# Swaps in a minibinder against a DUF5105 domain-containing protein

The target is a DUF5105 domain-containing protein from Bacillales.

Target sequence: MNKLVILLLFLLLLSGCKDDSTKVNEVNGIEKDLQSQIAQLEIEKKQLKDQVTEMQKILDEERDSLRTTMNLTFKLLTAMEKKDFIYISSIASSNVQIDEQDSSILFDQQNYRLELTDKTVHNLENLEYRFYDLEDDKMTIGFAKYFLEGHSTIYFEFINVEGTWLIDYIVTNA

Starting binder: MITEQDLFRELRDLERDLKEIKAEGGDPEALKQVKYQVFDVLAEAQKNGLLSPEIQAFAEKIEAAI

The predicted pose of the binder on its target:
């Protein structure tokens, strides 16, 4: 039997042992990688769950803010029609001044006067909701007011001051 | 009767107004009114069954530029 053949068989045996050690290390490496992936997926799952919970909270707060400001808008429309300046003042921000003598609402920041004339307050029951826009502490609610040949718009802008929604600006256009 | 072409015209007019406002110093109140008018155009489009992907994309382009 040739000594070279014996040496080659011995080298193959060493290679087989090395292959067996490599398989054990490879399996341990795969298992460690899978355990790492599981741990990472658990973290990502928790992060996504927390994000969903936070999104649900934000949506619930937005719905409640819209409900509150929409209800204030209906009461404000009635108060404007009746010139109930006590009520208007009670829900007004510091931007809003009342001129009872001229039946007007003044908006200081905009330098704008809204006169509560029959034209302004007429047919407020025919308003059609168009949109709302909530940005931080500000809620804007837009309506269309229809008449025979078209429509105009009226916007109600509310600001949240320490948890209370107050009317801050009212603008109408033809 | 309002058409999709009428809505595109209104949006083009609003885009022009926005550019003019920005060129004149970008008055925040004027910019806010452009935003509201874009929202009103989208509401009109929806009411009339004319709220196409093209109308939405144009309105989004204008709003993003505010």
């Amino acid at each position: 039997m040739n000594k070279l053949v014996i040496l080659l068989l011995f080298l193959l045996l060493l290679s087989g042992c090395k292959d067996d050690s490599t398989k054990v290390n490879e399996v341990n490496g795969i298992e460690k990688d899978l355990q790492s992936q599981i741990a990472q997926l658990e973290i990502e799952k928790k992060q996504l769950k927390d994000q969903v919970t936070e999104m649900q909270k934000i949506l619930d707060e937005e719905r409640d803010s819209l409900r509150t400001t929409m209800n204030l808008t209906f009461k404000l429309l009635t108060a404007m029609e009746k010139k109930d300046f006590i009520y208007i003042s009670s829900i007004a921000s510091s931007n809003v001044q009342i001129d009872e003598q001229d039946s007007s609402i003044l908006f200081d920041q905009q330098n704008y006067r809204l006169e509560l004339t029959d034209k302004t307050v007429h047919n407020l029951e025919n308003l059609e909701y168009r949109f709302y826009d909530l940005e931080d502490d500000k809620m804007t609610i837009g309506f269309a007011k229809y008449f025979l040949e078209g429509h105009s718009t009226i916007y109600f802008e509310f600001i949240n001051v320490e948890g209370t929604w107050l009317i801050d600006y009212i603008v109408t256009n033809a | 009767m309002i058409t999709e072409q009428d809505l595109f015209r209104e949006l083009r007019d609003l885009e022009r107004d926005l550019k003019e406002i920005k060129a004149e110093g970008g008055d925040p109140e004027a910019l806010k009114q452009v935003k509201y008018q874009v929202f009103d155009v989208l509401a009109e489009a929806q009411k009339n069954g004319l709220l196409s992907p093209e109308i939405q994309a144009f309105a989004e382009k204008i709003e993003a530029a505010i």

Every structure and outcome here is a prediction model's plausible guess, not a measurement.

## K32R and F39I

Problem: On the binder's second helix, Lys32 forms a salt bridge with target Glu157, and Phe39 rests against target Phe131 and Asp133. (Throughout, residues numbered above 100 are the target's, and the others are the binder's.) What do K32R and F39I do together?

Solution: The mutant is less likely to bind, by the model, so the starting design remains the running best. No reliable pose emerges. Arginine keeps the charge but changes its geometry, while isoleucine gives up an aromatic ring, and either could be responsible.

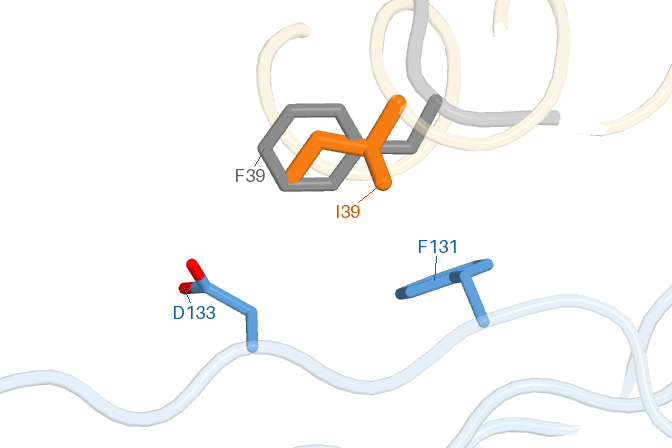
F39I beside target Phe131 and Asp133, with the old side chain gray, the new one orange and target residues blue. Throughout, dashed lines are the polar contacts of just the one model drawn; a bond that most other predictions lack is treated as absent in the text.

## E24A and Y36W

Problem: Glu24, on the first helix, has no steady target contact. Tyr36, on the second, lies against target Phe131, Thr140 and Tyr155 and hydrogen-bonds to Thr140. How do E24A and Y36W fare?

Solution: The model finds binding far less likely and cannot place the binder confidently. Tryptophan's bulk may be awkward among these particular neighbors, or losing Glu24 may matter indirectly. Neither swap is kept.

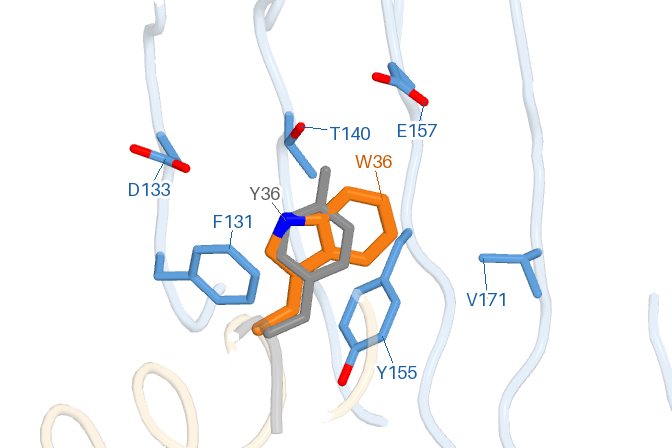
Y36W among target residues including Phe131, Thr140 and Tyr155.

## Q33I and Q37D

Problem: On the second helix, Gln33 grazes target Tyr155 and Val171, and Gln37 just reaches Tyr155. What follows from Q33I and Q37D?

Solution: This mutant is far more likely to bind, by the model, and becomes the running best. Ile33 packs against Val171, and Asp37 hydrogen-bonds to Tyr155. Lys32 also settles against Glu157, and Asp40 against Thr153. A hydrophobic side chain suits valine and a carboxylate suits tyrosine's hydroxyl, so the pair probably seats the helix better than two flexible glutamines did.

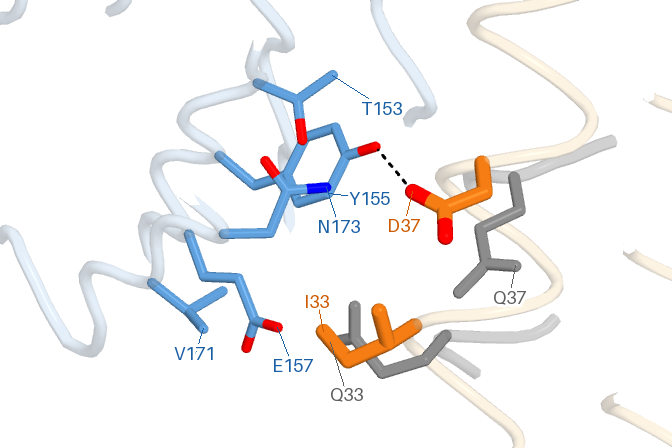
Q33I and Q37D near target Thr153, Tyr155, Glu157 and Val171.

## K32M and K47R

Problem: Lys32 pairs with target Glu157 but lies near the like-charged Lys138. Farther along the helix, Lys47 pairs with Glu128 and hydrogen-bonds to Tyr146, close to Arg130. What happens with K32M and K47R?

Solution: Predicted binding becomes far less likely, and both swaps are dropped. There is no dependable pose to inspect. Methionine cannot form the Glu157 salt bridge, and arginine's broader tip may fit poorly beside Arg130.

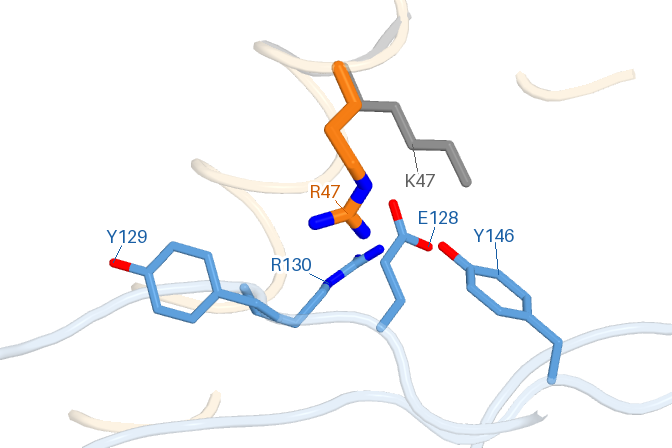
K47R laid onto the earlier pose, near target Glu128, Arg130 and Tyr146.

## Y36H and E44Q

Problem: Tyr36 now touches target Phe131, Thr140, Tyr155 and Glu157, hydrogen-bonding to Thr140 and Glu157. On the same helix, Glu44 forms a salt bridge with Arg130. How do Y36H and E44Q compare?

Solution: By the model, this mutant is much less likely to bind, so the running best stands. Its placement is uncertain. Histidine offers less hydrophobic surface and glutamine has no charge to pair with Arg130, so either loss could contribute.

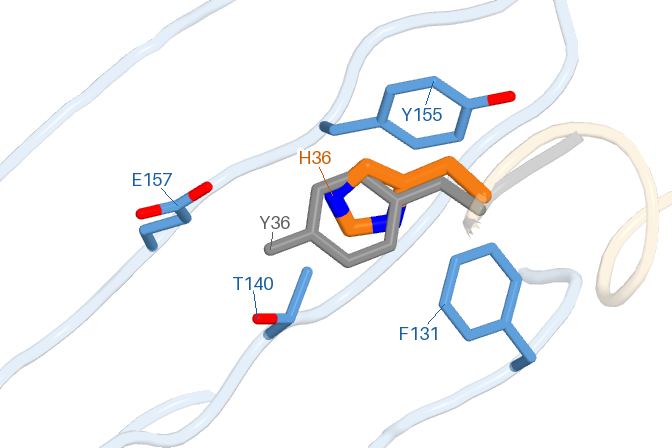
Y36H laid onto the earlier pose, with target Phe131, Thr140, Tyr155 and Glu157.

## D40R and A43V

Problem: Asp40 holds target Arg130 through a salt bridge and a backbone hydrogen bond, and also contacts His151 and Thr153. A turn away, Ala43 sits against Arg130. What comes of D40R and A43V?

Solution: Binding is far less likely in the prediction, and the swaps are discarded. No convincing complex forms. Arginine would put a positive charge against Arg130, while branched valine may crowd a spot where alanine fits.

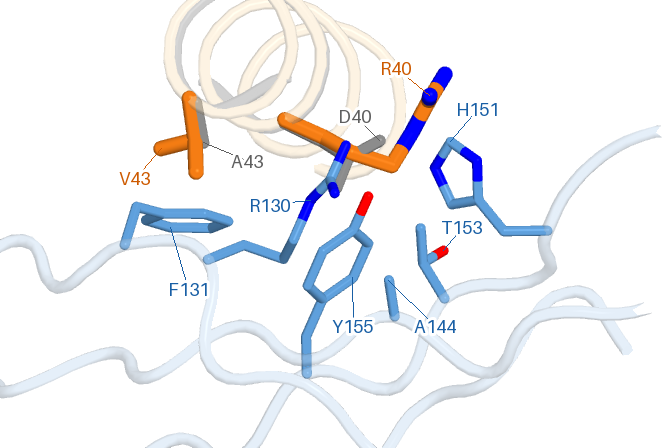
D40R and A43V laid onto the earlier pose, near target Arg130, His151 and Thr153.

## K32H and A43Q

Problem: Lys32 pairs with target Glu157, and Ala43 touches Arg130. What is the effect of K32H and A43Q?

Solution: The model rates the mutant less likely to bind, and it is set aside. His32 hydrogen-bonds to Glu157 and meets Tyr169, while Gln43 only brushes Phe131. The binder shifts, gaining packing through Glu29 and Ile33 but losing Lys35's salt bridges to Asp133 and Glu135. The lost charge pairs may outweigh those gains.

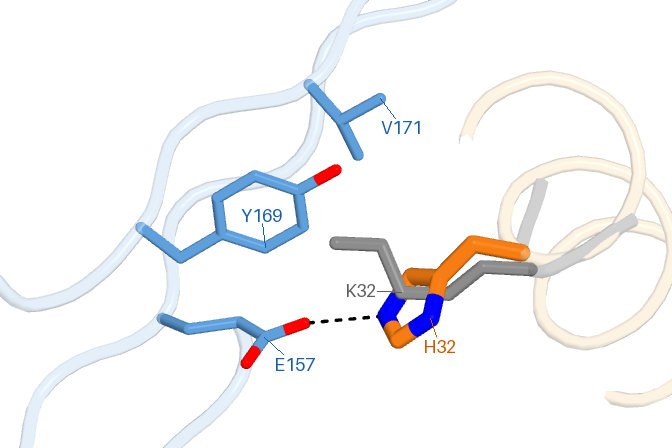
K32H with the old binder laid onto the new pose, near target Glu157, Tyr169 and Val171.

## D17R and Y36W

Problem: Asp17, on the first helix, makes no lasting target contact. Tyr36 lies against target Phe131 and Tyr155 and hydrogen-bonds to Thr140 and Glu157. Where do D17R and Y36W lead?

Solution: The mutant is more likely to bind, by the model, and is the new running best. Arg17 has no steady contact either. Trp36 gives up the hydrogen bonds but keeps the packing and extends it to Tyr169 and Val171, while Ile33 loses touch with Val171.

The larger ring plausibly covers this patch better, though Arg17 may help indirectly. Y36W fared badly alongside E24A before Ile33 and Asp37 arrived, so the accompanying residues appear to matter.

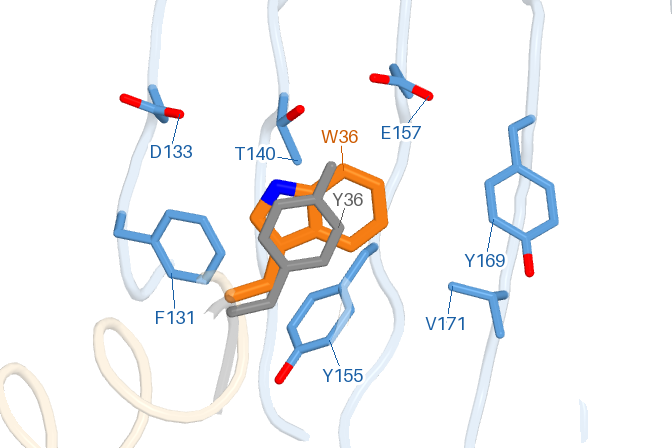
Y36W among target residues including Phe131, Tyr155, Tyr169 and Val171.

## E29N and F39L

Problem: Glu29, early in the second helix, touches and hydrogen-bonds to target Gln110. Phe39 leans on Phe131 and Asp133. What do E29N and F39L change?

Solution: The modelled chance of binding is about the same, and the running best stays. Asn29 touches Gln110 and hydrogen-bonds to Tyr169. Leu39 keeps both of phenylalanine's partners, suggesting that an aromatic ring is not essential there.

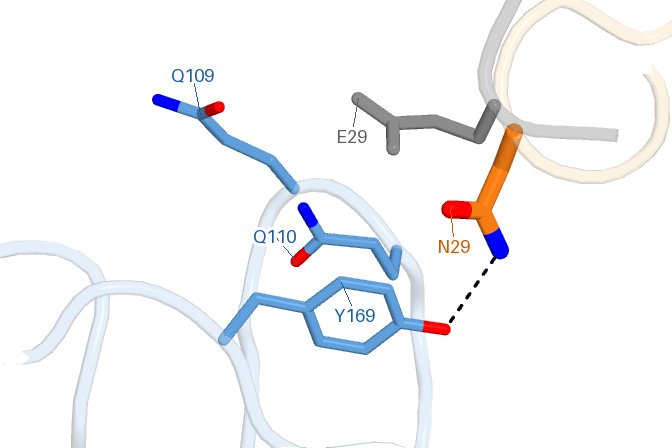
E29N beside target Gln109, Gln110 and Tyr169.

## F39L and E44N

Problem: Phe39 contacts target Phe131 and Asp133, while Glu44 pairs with Arg130 and hydrogen-bonds to Tyr146. How does a mutant with F39L and E44N do?

Solution: It is about as likely to bind, by the model, and is not adopted. Leu39 preserves the packing, and Asn44 touches Arg130 without a salt bridge. Hydrogen bonds to Tyr146 and His151 disappear, but Asp40 now packs against Arg130, which perhaps compensates.

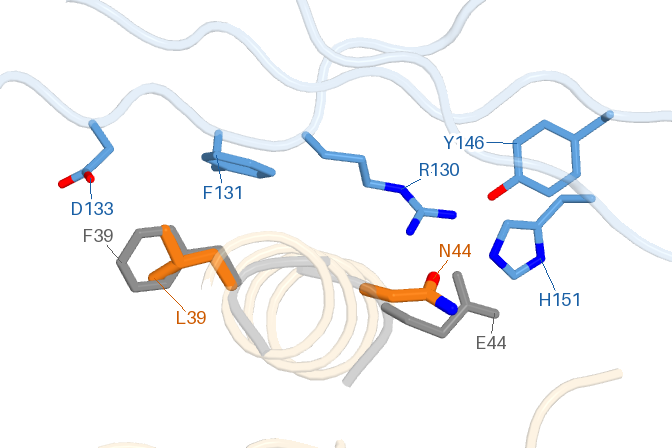
E44N and F39L near target Arg130, Phe131, Asp133 and Tyr146.

## E29N and L31K

Problem: Glu29 hydrogen-bonds to target Gln110, whereas nearby Leu31 has no steady target partner. What results from E29N and L31K?

Solution: The prediction makes binding much less likely, so neither swap carries forward. No trustworthy pose is found. If Leu31 helps hold the binder's helices together, a charge there could disturb the fold, although E29N may share the blame.

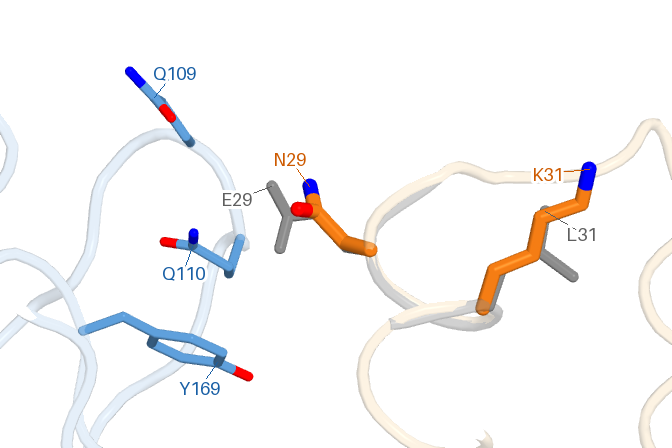
E29N and L31K laid onto the earlier pose, with target Gln109, Gln110 and Tyr169.

## E29N and E54A

Problem: Glu29 contacts target Gln110, and Glu54, on the third helix, has no regular target contact. What about E29N with E54A?

Solution: By the model, binding is far less likely, leaving the running best in place. Asn29 still touches Gln110 but lacks the hydrogen bond, and Ile33 regains Val171. These small changes do not explain so large a drop.

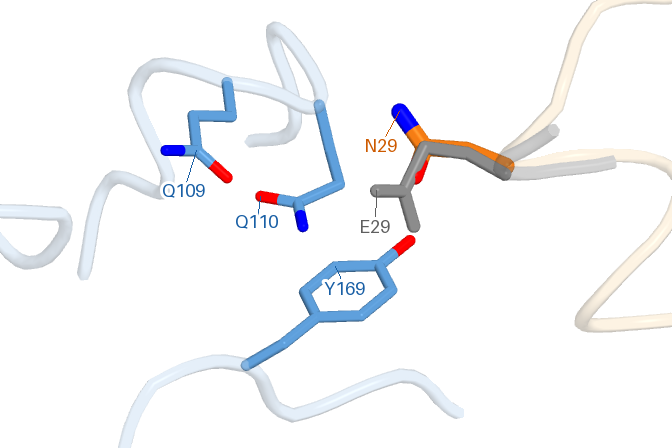
E29N near target Gln109, Gln110 and Tyr169.

## W36F and F39L

Problem: Trp36 spans target Phe131, Thr140, Tyr155, Glu157, Tyr169 and Val171, with Phe39 alongside on Phe131 and Asp133. How do W36F and F39L turn out?

Solution: This mutant is far less likely to bind, the model predicts, and is dropped. Phe36 picks up Asp133 but misses Glu157, Tyr169 and Val171. Ile33 returns to Val171, and Lys32 stops packing against Glu157. Since Leu39 keeps its contacts and was tolerated in other mutants, the smaller ring at 36 is the likelier cause.

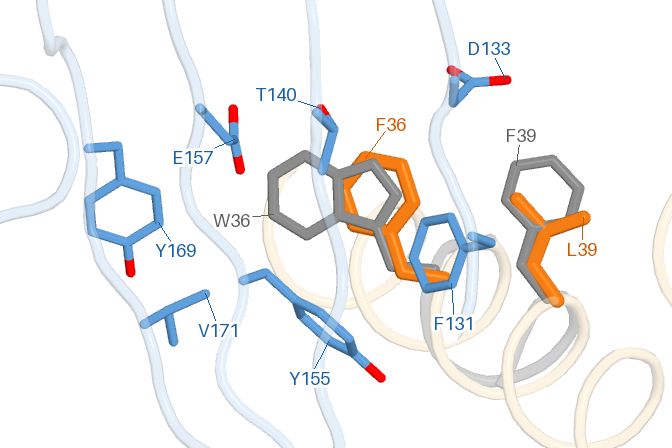
W36F and F39L among target residues including Phe131, Asp133, Tyr155 and Tyr169.

## E10Q and E29N

Problem: Glu10, on the first helix, lacks a steady target contact, and Glu29 hydrogen-bonds to target Gln110. What do E10Q and E29N bring?

Solution: The computed likelihood of binding falls steeply, and the running best is unchanged. The model settles on no clear pose, so contacts cannot explain the result. Each swap removes a negative charge, but their effects cannot be separated.

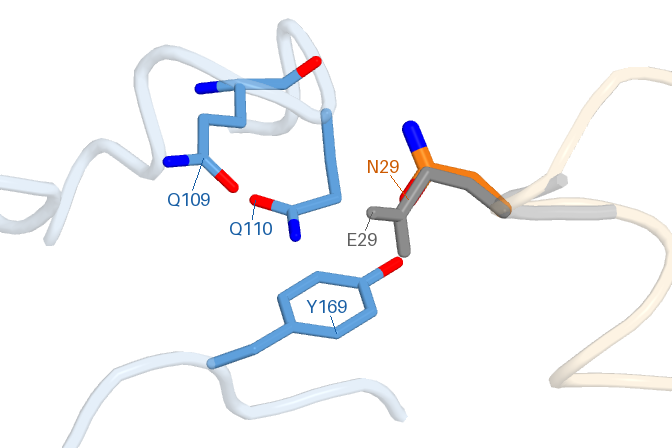
E29N laid onto the earlier pose, beside target Gln109, Gln110 and Tyr169.

## E44N and F58L

Problem: Glu44 engages target Arg130 and Tyr146, while Phe58, on the third helix, has no consistent target contact. What is predicted for E44N and F58L?

Solution: The model sees binding as about equally likely, and the running best is retained. Asn44 stays against Arg130, Asp40 again adds packing there, and Lys32 loses its packing against Glu157. The salt bridge from position 44 seems dispensable in this setting, perhaps because Asp40 supplies another.

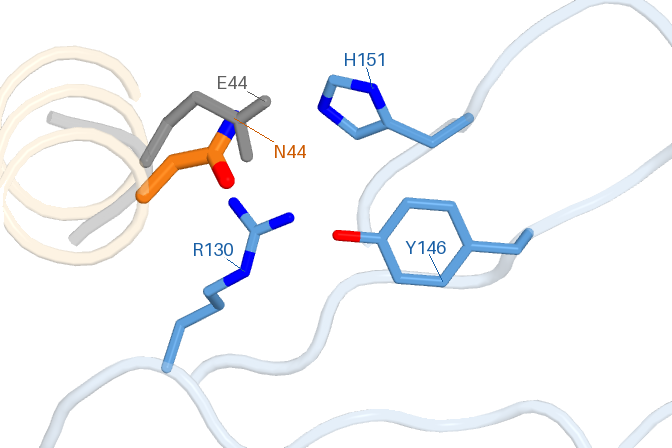
E44N beside target Arg130, Tyr146 and His151.

## E29S and W36G

Problem: Glu29 meets target Gln110, and Trp36 covers the patch around Phe131, Tyr155 and Tyr169. What happens under E29S and W36G?

Solution: Binding becomes far less likely, by the model, and neither swap survives. The binder has no reliable placement. Glycine removes the whole ring and tends to destabilize helices, a plausible cause, though Ser29 may contribute.

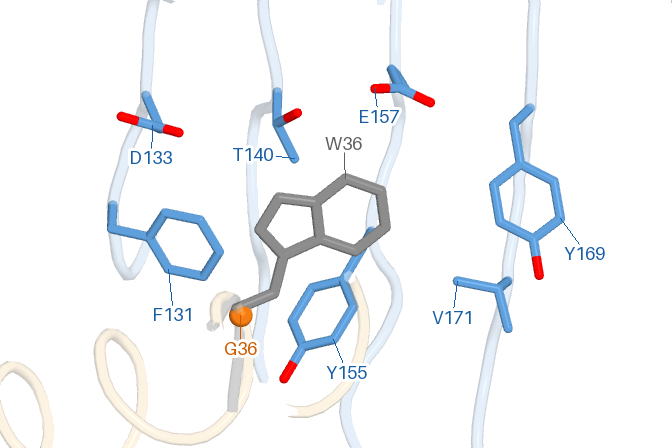
W36G laid onto the earlier pose, near target Phe131, Thr140, Tyr155 and Tyr169.

## E29Q and K47M

Problem: At opposite ends of the second helix, Glu29 hydrogen-bonds to target Gln110, and Lys47 engages Glu128 and Tyr146. How do E29Q and K47M fare?

Solution: The mutant is much less likely to bind in the model's estimate, and is discarded. It adopts a different pose in which neither new residue steadily touches the target. The original charged residues may help align the helix.

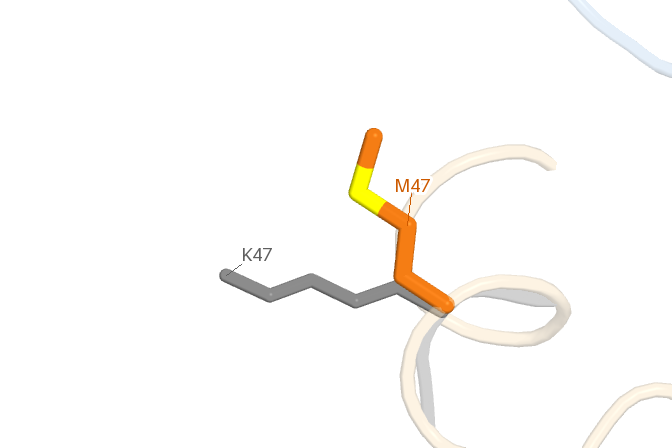
K47M with the old binder laid onto the new pose, and no target residue near enough to draw.

## K35E and A43D

Problem: Lys35 forms salt bridges with target Asp133 and Glu135, and Ala43 rests on Arg130. What follows from K35E and A43D?

Solution: The model judges binding far less likely, so the running best holds. No pose is well defined. Glu35 would probably be repelled by the two acids. Asp43 might attract Arg130, but it is larger than alanine and less suited to a helix.

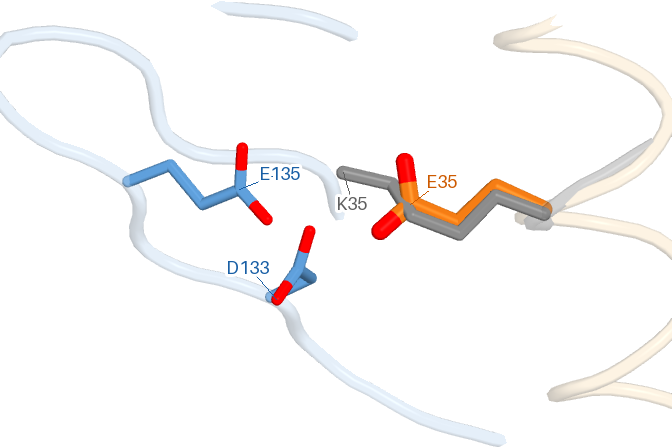
K35E laid onto the earlier pose, beside target Asp133 and Glu135.

## W36Y and E44D

Problem: Trp36 reaches from target Phe131 to Tyr169 and Val171, and Glu44 contacts Arg130 and Tyr146. What do W36Y and E44D do?

Solution: By the model, this mutant is far less likely to bind, and it is not kept. Tyr36 recovers its hydrogen bonds to Thr140 and Glu157 but leaves Tyr169 and Val171, which Glu29 and Ile33 now touch. Asp44 still pairs with Arg130 but misses Tyr146, and Asp40 loses its backbone hydrogen bond to Arg130. Both the smaller ring and the shorter acid may loosen the fit.

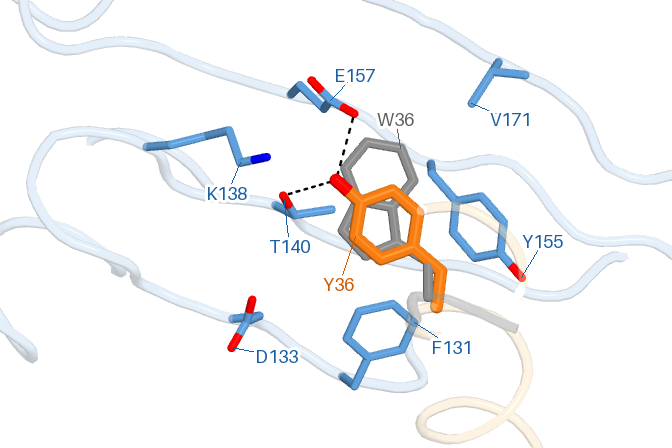
W36Y among target residues including Phe131, Thr140, Tyr155 and Glu157.

## The design with D17R, Q33I, Y36W and Q37D

The overall best carries these four swaps and is far more likely to bind than the starting design, by the model.

Final binder: MITEQDLFRELRDLERRLKEIKAEGGDPEALKIVKWDVFDVLAEAQKNGLLSPEIQAFAEKIEAAI

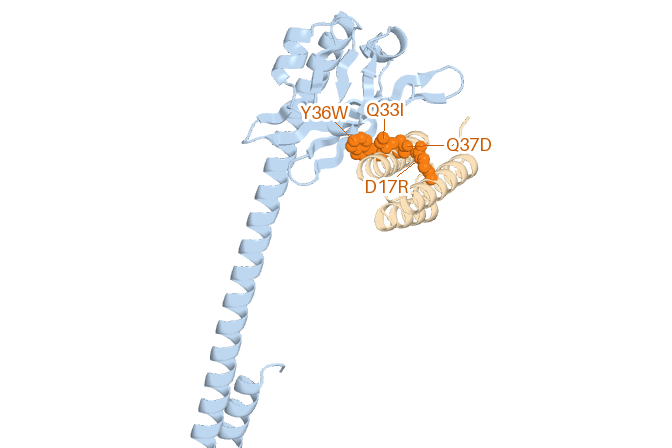
The final complex, with the target pale blue, the binder pale orange and side chains that differ from the start as orange spheres.

## What this target wants

The predictions favor one helix lying across the target's strands, centered on a large aromatic side chain at binder position 36. Tryptophan does best there in the company of Arg17, hydrophobic Ile33 and Asp37, which hydrogen-bonds to target Tyr155. At position 39, either phenylalanine or leucine can cover target Phe131.

Around this center, the model favors complementary charges: Lys32 for target Glu157, Lys35 for Asp133 and Glu135, Asp40 for Arg130, and Lys47 for Glu128. Small alanine at 43 and glutamate at 29 are the safest choices, while 44 accepts glutamate or asparagine.

The predictions argue against shrinking residue 36, enlarging residue 43, or removing or reversing the charges at 32, 35, 40 and 47. Positions without target contacts, such as Leu31, should not be assumed free to change. Because every mutant carries two swaps, each preference for a single position remains an inference.